# Mutating an antibody Fv against a DUF2007 domain-containing protein

The target is a DUF2007 domain-containing protein from Flavobacteriaceae: MKNNSDTLVTVLTASLIHEIHIAKALLANEGINSFIFDENITTTIGTAFVDGYKLKVNARDFDNAKQLLLDLNTDE

The starting Fv, numbered sequentially along each chain (H: for heavy, L: for light, no prefix for the target), is: VH: QVQLVQSGAEVKKPGASVKVSCKAFGYIFTRDYIHWVRQAPGQGLEWVGWILPRSGATNYAQKFQGRVTMTRDTSISTAYMELSRLRSDDTAVYYCARLNIFIDAFDIWGQGTMVTVSS VL: DIQMTQSPSSVSASVGDRVTIACRASESLGSDLNWYQQRPGKAPQLLIYAAFMLESGVPSRFSGSGSGTDFTLTINSLQPEDFATYYCQQSQGGIVTFGGGTKLEIK

Backbone model:
């Protein structure tokens, strides 16, 4: 193992796919590529309530991506 | 400071129920999952299930299906786990833990609640 | 469910030693594996997330590596406070599995 910066890491886990798509769009607007994962893509077709959706980014983008997503969830 | 504070130790007879509370401080209670994990004396960690406080949605380990109920009261930032029809092998420390959705890991744990089931 | 196998189940080592603990998953996890330390009588504490990311406040002598099914936790220059049990953990599909634990004994 040599270059962990190319490894995909989870920056958001959610139970609703639309939450993942919103986060993906936000990261794309900031130039950060991200990828949607779940363990059973073929078995999850047709349900919006599949647990364990994960949004992943390259490790080199993790800190920036996390900060961007956190800023949207600040407590008022 | 971010923390989870659990209710005190319980001693129960077989067949009874126990309800453990877990109060959250210092973060947005509705954002992250609360998981429950137990540990029998001298044993490893065993996942019981989770609740998402925002919606009240739950997922229970198959072993506990039908005996566990997880609830929450968002007005007081508190999660609950109730285990019914207790038996001696339910004797364990029960932990609540926050799954931080932005790192996908249990970054905050409660102090644990000892539940002893003895005849 | 994904099975998690830790090895060894226990290890005895001296202060200053390098210790490596292994975790194997029955299915690929990518990098979605976490490590926890549990000192006697205490709740577990997060050490490493995403296989190799060091949690804030964790000493740099701890490191994680691996991906897919095979993961390791390494402790460089073992200290007396590292006497604890170590657990790996995964959460694919919203179902959580812990490894069986590795008890580290220090003299």
């Amino acid at each position: 193992m040599k270059n962990n910066s190319d490894t995909l890491v989870t920056v958001l886990t959610a139970s609703l796919i639309h939450e993942i798509h919103i986060a993906k769009a936000l990261l794309a607007n900031e130039g950060i590529n991200s990828f949607i994962f779940d363990e059973n893509i073929t078995t999850t077709i047709g349900t919006a309530f599949v647990d364990g959706y994960k949004l992943k980014v390259n490790a080199r983008d993790f800190d920036n991506a996390k900060q961007l997503l956190l800023d949207l969830n600040t407590d008022e | 400071q971010v923390q989870l504070v659990q209710s005190g130790a319980e001693v129960k007879k077989p067949g009874a129920s126990v309800k453990v509370s877990c109060k959250a401080f210092g973060y947005i209670f509705t954002r992250d999952y609360i998981h429950w994990v137990r540990q029998a004396p001298g044993q490893g960690l065993e996942w019981v299930g989770w609740i998402l406080p925002r919606s009240g949605a739950t997922n229970y380990a198959q072993k506990f299906q039908g005996r566990v109920t997880m609830t929450r009261d968002t007005s007081i930032s508190t999660a609950y786990m109730e285990l019914s029809r207790l038996r001696s092998d339910d004797t364990a420390v029960y932990y609540c833990a926050r799954l931080n959705i932005f790192i996908d890991a249990f970054d905050i744990w409660g102090q644990g609640t000892m539940v002893t089931v003895s005849s | 469910d994904i099975q998690m196998t830790q090895s060894p189940s226990s290890v005895s080592a001296s202060v200053g030693d390098r210790v490596t603990i292994a975790c194997r998953a029955s299915e690929s996890l990518g990098s979605d594996l976490n490590w926890y330390q549990q000192r006697p009588g205490k709740a577990p504490q997060l050490l490493i997330y995403a296989a190799f990311m060091l949690e804030s406040g964790v000493p740099s002598r701890f490191s994680g590596s691996g991906s897919g099914t095979d993961f390791t936790l390494t402790i460089n220059s073992l200290q007396p406070e590292d006497f604890a049990t170590y657990y790996c953990q995964q959460s694919q599909g919203g179902i959580v599995t812990f490894g069986g634990g590795t008890k580290l004994e220090i003299k």

All structures and outcomes here are computed predictions, and none has been checked by experiment.

1. The mutation is Y to D at position L:49, and the predicted strength of binding shrinks sharply. In the starting design, this framework tyrosine rests against F62 on a target helix. With aspartate, the Fv cannot be placed reliably on the target. A short, charged side chain is probably a poor cover for an exposed aromatic ring. The starting design remains the reference, the best design so far and the basis for the next step.

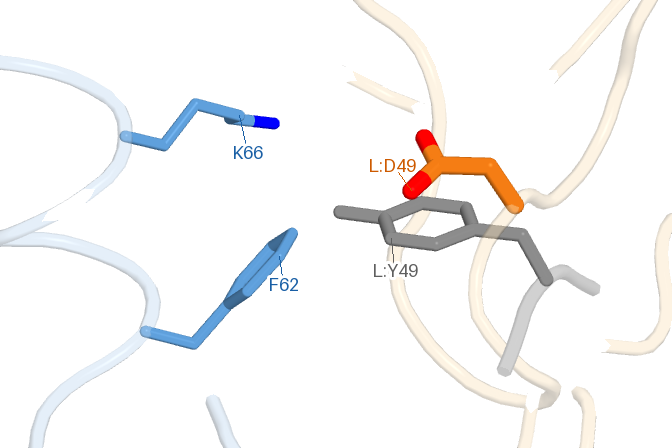
Y to D at L:49 beside target F62 and K66, with the old side chain in gray, the new one in orange and target residues in blue. In every panel, a dashed line is a polar contact in that particular model; the text follows the consensus of the predictions, so the two can differ.

2. The variant with M to L at position L:53 behaves as an improved binder in the prediction. This CDR-L2 methionine lies against V9 and F62, while leucine keeps only F62. The gain therefore does not come from wider contact. Leucine is branched and less flexible, and may sit against the ring at a smaller cost in freedom of motion. This variant becomes the reference.

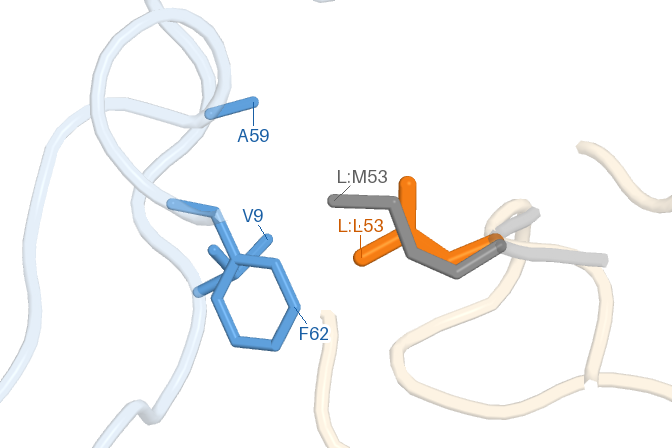
M to L at L:53, with target V9, A59 and F62.

3. The set of T to K at position H:58, D to N at position H:104 and S to A at position L:31 is predicted to outperform the reference. H:58, in CDR-H2, makes no lasting contact in either form. In CDR-H3, H:N104 stays against T10 but gives up the salt bridge to K54. In CDR-L1, H-bonding from serine to the L8 backbone is lost, and L:A31 only grazes T7, L8 and V9. Those polar interactions may not have repaid the cost of shedding water, but this step cannot assign credit. All three mutations are carried forward.

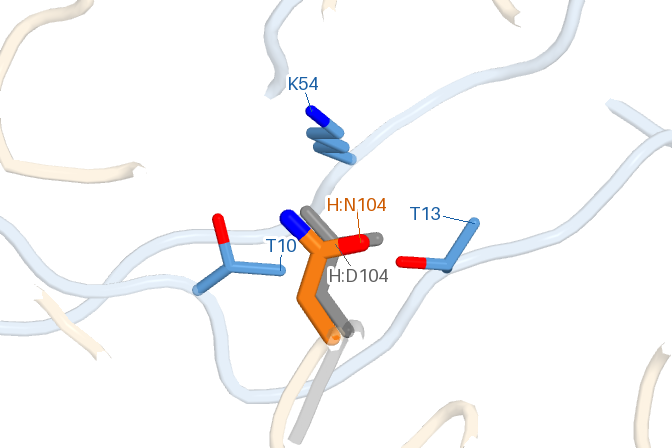
D to N at H:104, with target T10, T13 and K54.

4. With A to Y at position L:31, predicted affinity falls far below that of the reference. Alanine sits close to T7, L8 and V9, where a target strand begins, and the tyrosine variant has no dependable binding arrangement. The likely cause is a lack of room for a large ring beside the strand. Alanine stays.

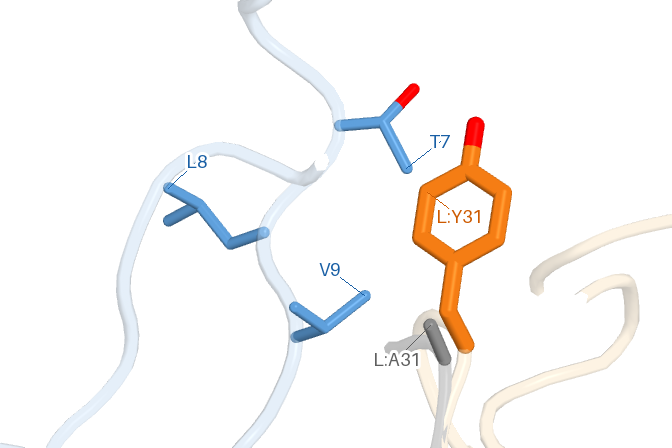
A to Y at L:31, with target T7, L8 and V9.

5. For L to F at position H:52, I to T at position H:101 and F to V at position L:52, the computed strength of binding drops steeply. In the reference, H:L52 merely brushes S15, H:I101 lies on L12 and T13 with a backbone hydrogen bond to T13, and L:F52 covers N4, T7, V9 and A59. The variant's placement is uncertain. Threonine and valine both remove nonpolar surface from well-used positions, which may explain the loss, though neither is tested alone. The reference stands.

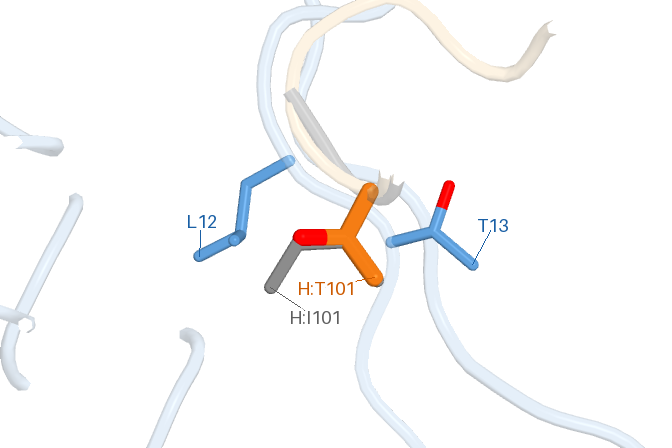
I to T at H:101, with the variant laid onto the earlier design's pose beside target L12 and T13.

6. The variant with W to V at position H:50, I to Y at position H:101 and G to K at position L:93 is modelled as a severely compromised binder. Beforehand, H:W50 in CDR-H2 contacts target V50, H:I101 pairs with the strand at T13, and the backbone of L:G93 in CDR-L3 hydrogen-bonds to E39. No convincing complex emerges afterward. Tyrosine could crowd the strand, valine could leave a gap, or losing glycine could reshape its loop. None of the mutations is kept.

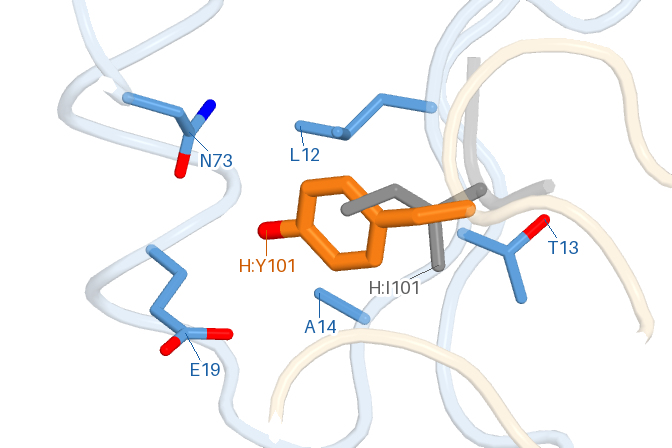
I to Y at H:101, with target L12, T13, A14, E19 and N73.

7. The pair of R to I at position H:31 and N to D at position H:59 is predicted to underperform the reference by a wide margin. In CDR-H1, arginine skims L70 and N73, and isoleucine skims only N73. In CDR-H2, H:N59 rests on target V50, whereas aspartate holds no stable contact. H:F102 also loses its contact with K66. A negative charge may be unwelcome beside nonpolar V50 and acidic D51, although the change at H:31 could contribute. Both are dropped.

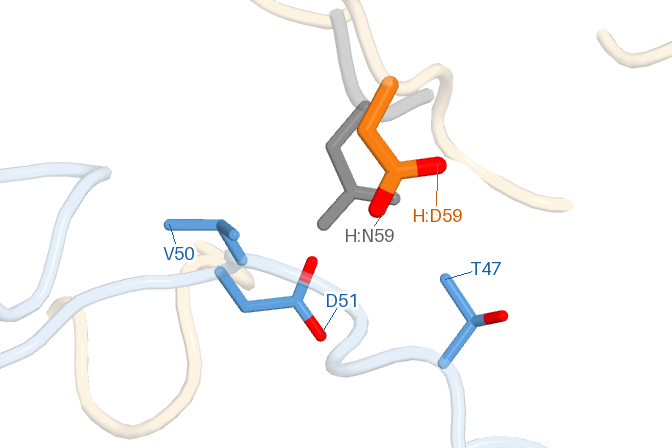
N to D at H:59, with target T47, V50 and D51.

8. With F to I at position H:102, predicted affinity decreases relative to the reference. This CDR-H3 phenylalanine spans L12 on the strand, K66, L69 and L70 on the helix, and N73 beyond it. Isoleucine reaches only K66, and a new contact between L:I95 and I41 does not make up the difference. Since both side chains are hydrophobic, the ring's size and shape appear to be what matter. Phenylalanine is retained.

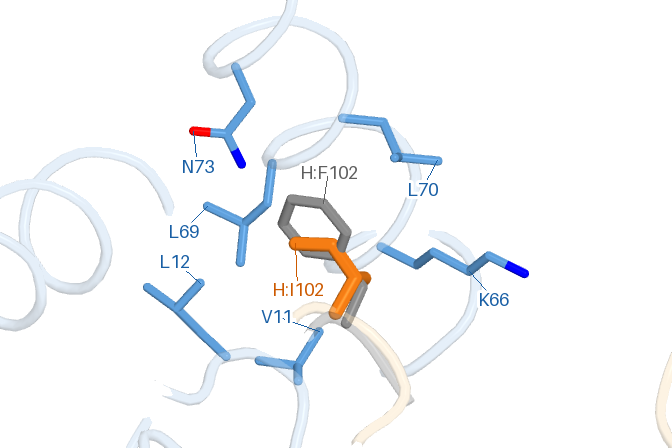
F to I at H:102, with target V11, L12, K66, L69, L70 and N73.

9. For R to M at position H:31, Y to H at position H:33 and N to Y at position H:104, the expected strength of binding shrinks greatly. H:M31 keeps only a faint contact with N73. Also in CDR-H1, H:33 trades light contact with T13, A14 and S15 for light contact with V50. H:Y104 keeps T10, adds packing against T13 and K54, and hydrogen-bonds to D51 and K54. These contacts do not explain the loss, and they show that a busier interface need not be a better one. The reference is unchanged.

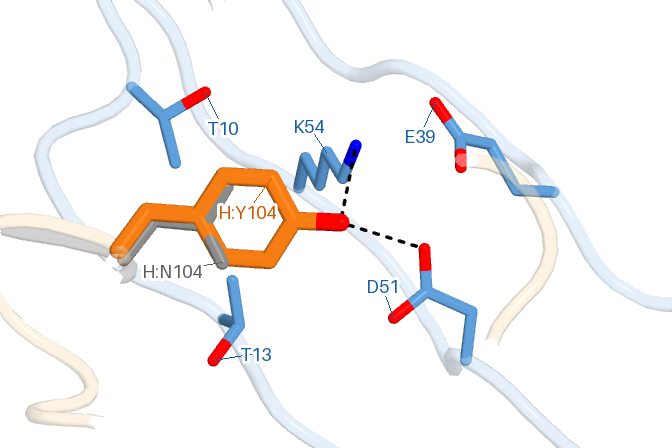
N to Y at H:104, with target T10, T13, E39, D51 and K54.

10. The variant with K to T at position H:58 is modelled as a binder roughly equivalent to the reference. Neither residue engages the target consistently. Because this reverses one mutation from step 3, it suggests that the gain there comes from H:N104, L:A31 or both. The reference keeps lysine.

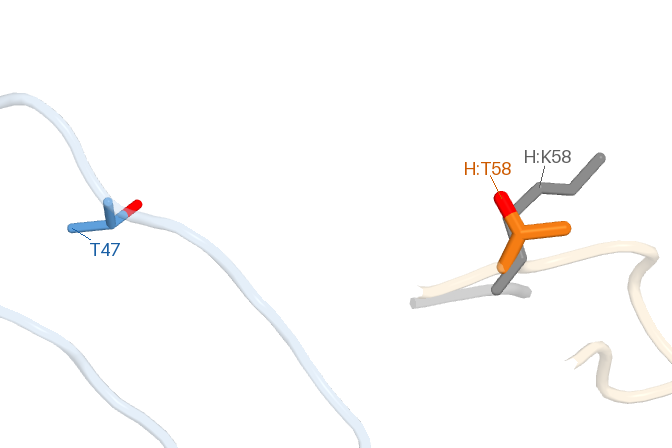
K to T at H:58, with target T47.

11. Together, Y to R at position H:33 and Y to Q at position L:49 underperform the reference in the prediction. Where H:Y33 only brushes the target, arginine forms a salt bridge with D51 and hydrogen-bonds to the backbone of V50 and D51. Glutamine, however, scarcely reaches F62, although L:L53 picks up V9. As step 1 suggests, uncovering F62 may be costly, here perhaps enough to outweigh the new polar contacts. Neither mutation is adopted.

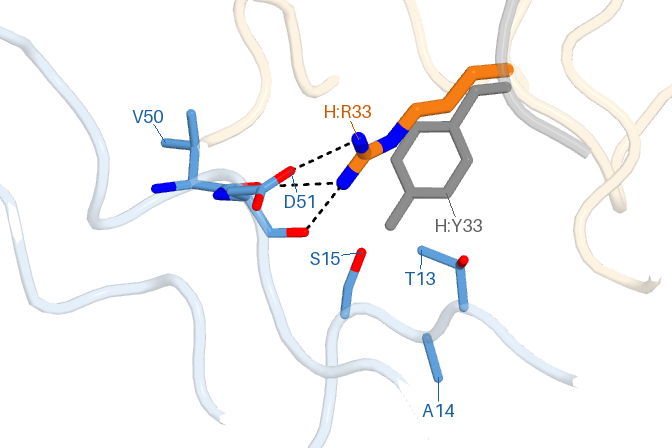
Y to R at H:33, with target T13, A14, S15, V50 and D51.

12. With Y to H at position H:33 and Y to W at position L:49, computed affinity is far lower than for the reference. The original tyrosines lie loosely along T13 to S15 and against F62, respectively, and the variant yields no trustworthy pose. Tryptophan is aromatic but may be too bulky for the space beside F62. Its effect cannot be separated from that of histidine, and both are discarded.

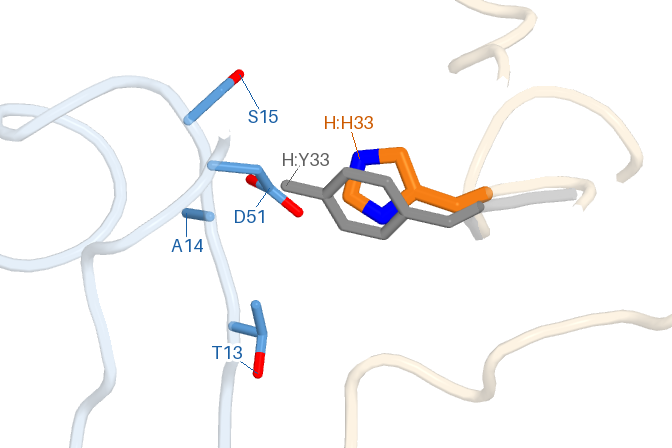
Y to H at H:33, with target T13, A14, S15 and D51.

13. For L to H at position H:52, A to W at position H:57 and G to H at position L:94, the predicted strength of binding declines. H:52 still just grazes S15. H:W57 turns a marginal contact with F49 into packing against S15 and F49, and L:H94 settles onto D51, which glycine hardly meets. In CDR-L3, the backbone of L:Q92 gains a hydrogen bond to K54 while that of L:G93 loses its bond to E39. Rearranging this loop may cost more than the added packing returns. The reference stays in place.

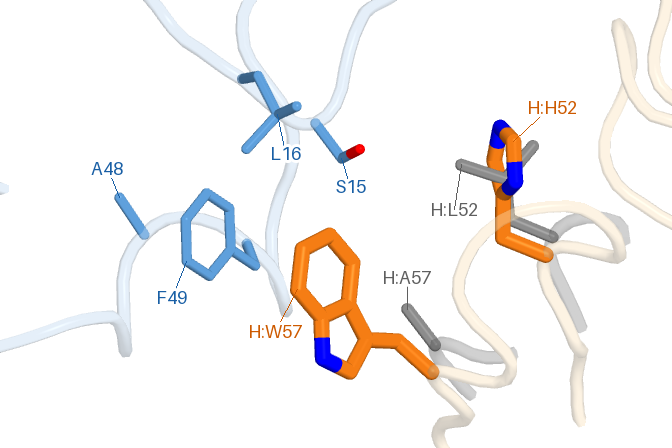
A to W at H:57 and L to H at H:52, with target S15, L16, A48 and F49.

14. The variant with Y to H at position H:33 and W to I at position H:50 is predicted to be an improved binder. In place of tyrosine's loose contacts, H:H33 lies against D51 and hydrogen-bonds to it. H:I50 contacts both V50 and D51, where tryptophan meets only V50, and H:L52 now reaches V50 too. The same histidine appears in the poorer variants of steps 9 and 12, both of which retain H:W50. The smaller isoleucine may let it approach this target loop, but neither mutation is tested alone. The pair enters the reference.

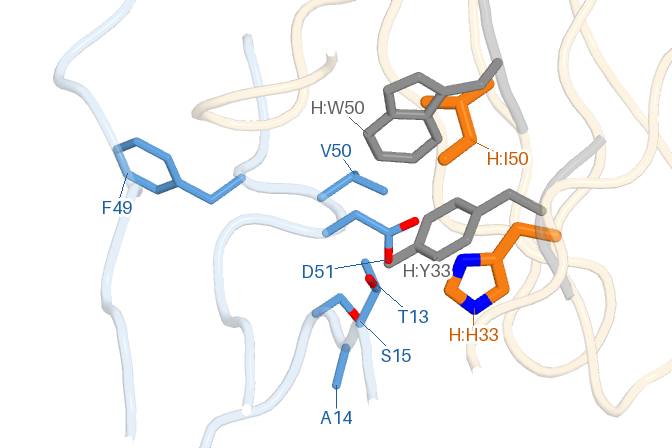
Y to H at H:33 and W to I at H:50, with target T13, S15, F49, V50 and D51.

15. The combination of L to Y at position L:29 and I to F at position L:95 falls far short of the reference in the prediction. L:29 has only slight contact with K56 in either form. L:F95 presses on I41 and T43, where isoleucine just brushes I41. Nearby, L:Q92 moves from E39 to I41, and the hydrogen bond from L:G93 shifts to the backbone of E39. The larger rings may strain the light-chain loops, but the contacts give no clear cause. Neither is carried forward.

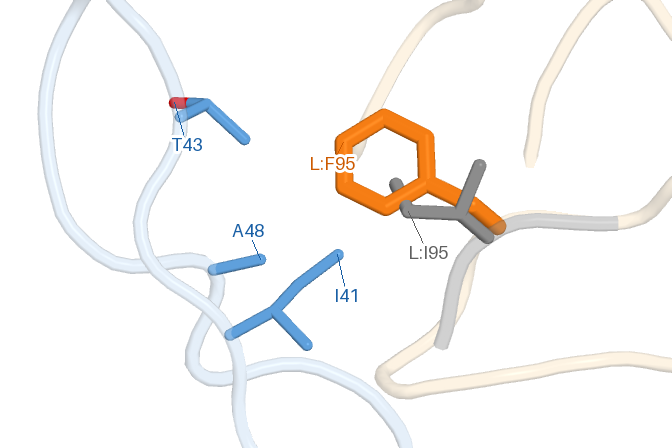
I to F at L:95, with target I41, T43 and A48.

16. With I to N at position H:101 and A to I at position L:31, expected affinity decreases sharply relative to the reference. H:I101 covers L12 and pairs with the T13 backbone, while L:A31 sits lightly by T7 and L8. The variant cannot be positioned with confidence. Asparagine would put a polar group against L12, and isoleucine may crowd the strand as tyrosine seems to in step 4. Either could be responsible, and both are rejected.

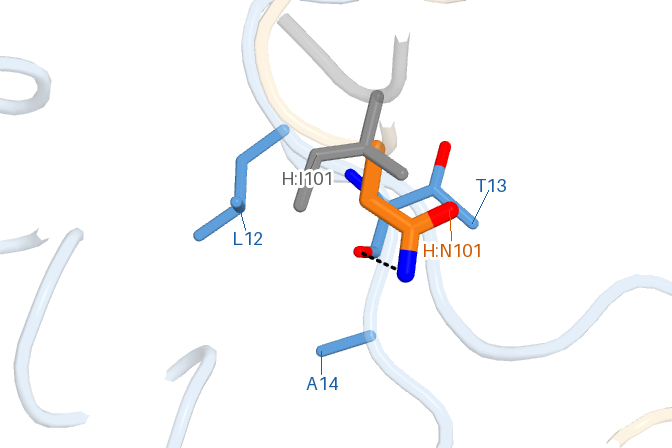
I to N at H:101, with target L12, T13 and A14.

17. For I to Y at position H:50, L to T at position H:52 and Y to F at position L:49, the modelled strength of binding shrinks. Both heavy-chain positions lose target V50, with H:Y50 still on D51 and H:T52 only skimming it. L:F49 preserves the contact with F62. Elsewhere, H:I103 gains packing against K66 and L:D32 gains a salt bridge to K54. Reduced cover for V50 is the most plausible cause of the decline. The reference is retained.

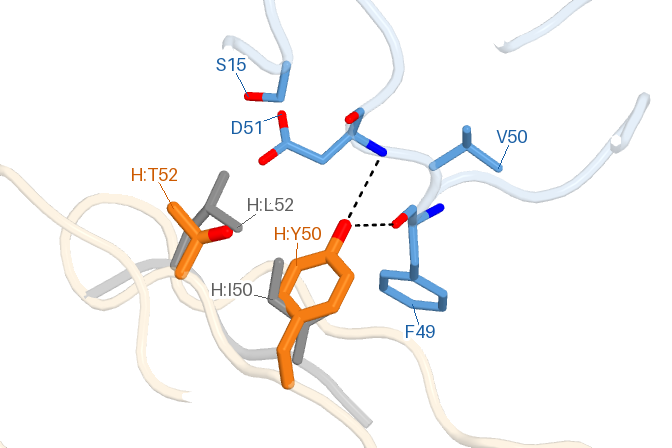
I to Y at H:50 and L to T at H:52, with target S15, F49, V50 and D51.

The best design overall is the reference from step 14, which carries H:H33, H:I50, H:K58, H:N104, L:A31 and L:L53. It is predicted to bind far better than the starting design, and its interface is modelled with confidence.

Its sequence is: VH: QVQLVQSGAEVKKPGASVKVSCKAFGYIFTRDHIHWVRQAPGQGLEWVGIILPRSGAKNYAQKFQGRVTMTRDTSISTAYMELSRLRSDDTAVYYCARLNIFINAFDIWGQGTMVTVSS VL: DIQMTQSPSSVSASVGDRVTIACRASESLGADLNWYQQRPGKAPQLLIYAAFLLESGVPSRFSGSGSGTDFTLTINSLQPEDFATYYCQQSQGGIVTFGGGTKLEIK

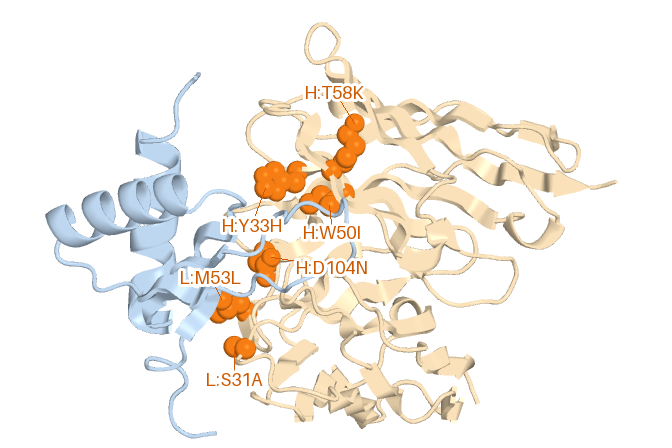
The whole final complex, with the target in pale blue, the binder in pale orange and the side chains that differ from the start as orange spheres.

Against this target, the predictions favor well-fitted nonpolar side chains over the strand and helix surface. An aromatic ring at H:102 bridges L12 and the helix around K66 to L70, while isoleucine at H:101 covers L12 and pairs its backbone with T13. On the light chain, L:Y49 and L:L53 cover F62, and L:A50 and L:F52 cover V9. At the target's V50 and D51 loop, the favored arrangement combines aliphatic residues at H:50 and H:52 with a hydrogen-bonding histidine at H:33 and a neutral asparagine at H:59.

Polar contacts complete the predicted interface. H:N104 hydrogen-bonds to T13, L:D32 engages T10 and K56, H:R54 pairs with E19 and E76, and the L:G93 backbone bonds to E39. H:58 accepts either lysine or threonine.

The clearest things to avoid, each shown by a single mutation, are aspartate at L:49, a large ring in place of the small residue at L:31, and loss of the ring at H:102. Combined mutations argue more tentatively against replacing H:I101, uncovering target V50 or enlarging the residues from L:93 to L:95. Throughout, the predictions favor side chains that suit the available space over those that simply add contacts.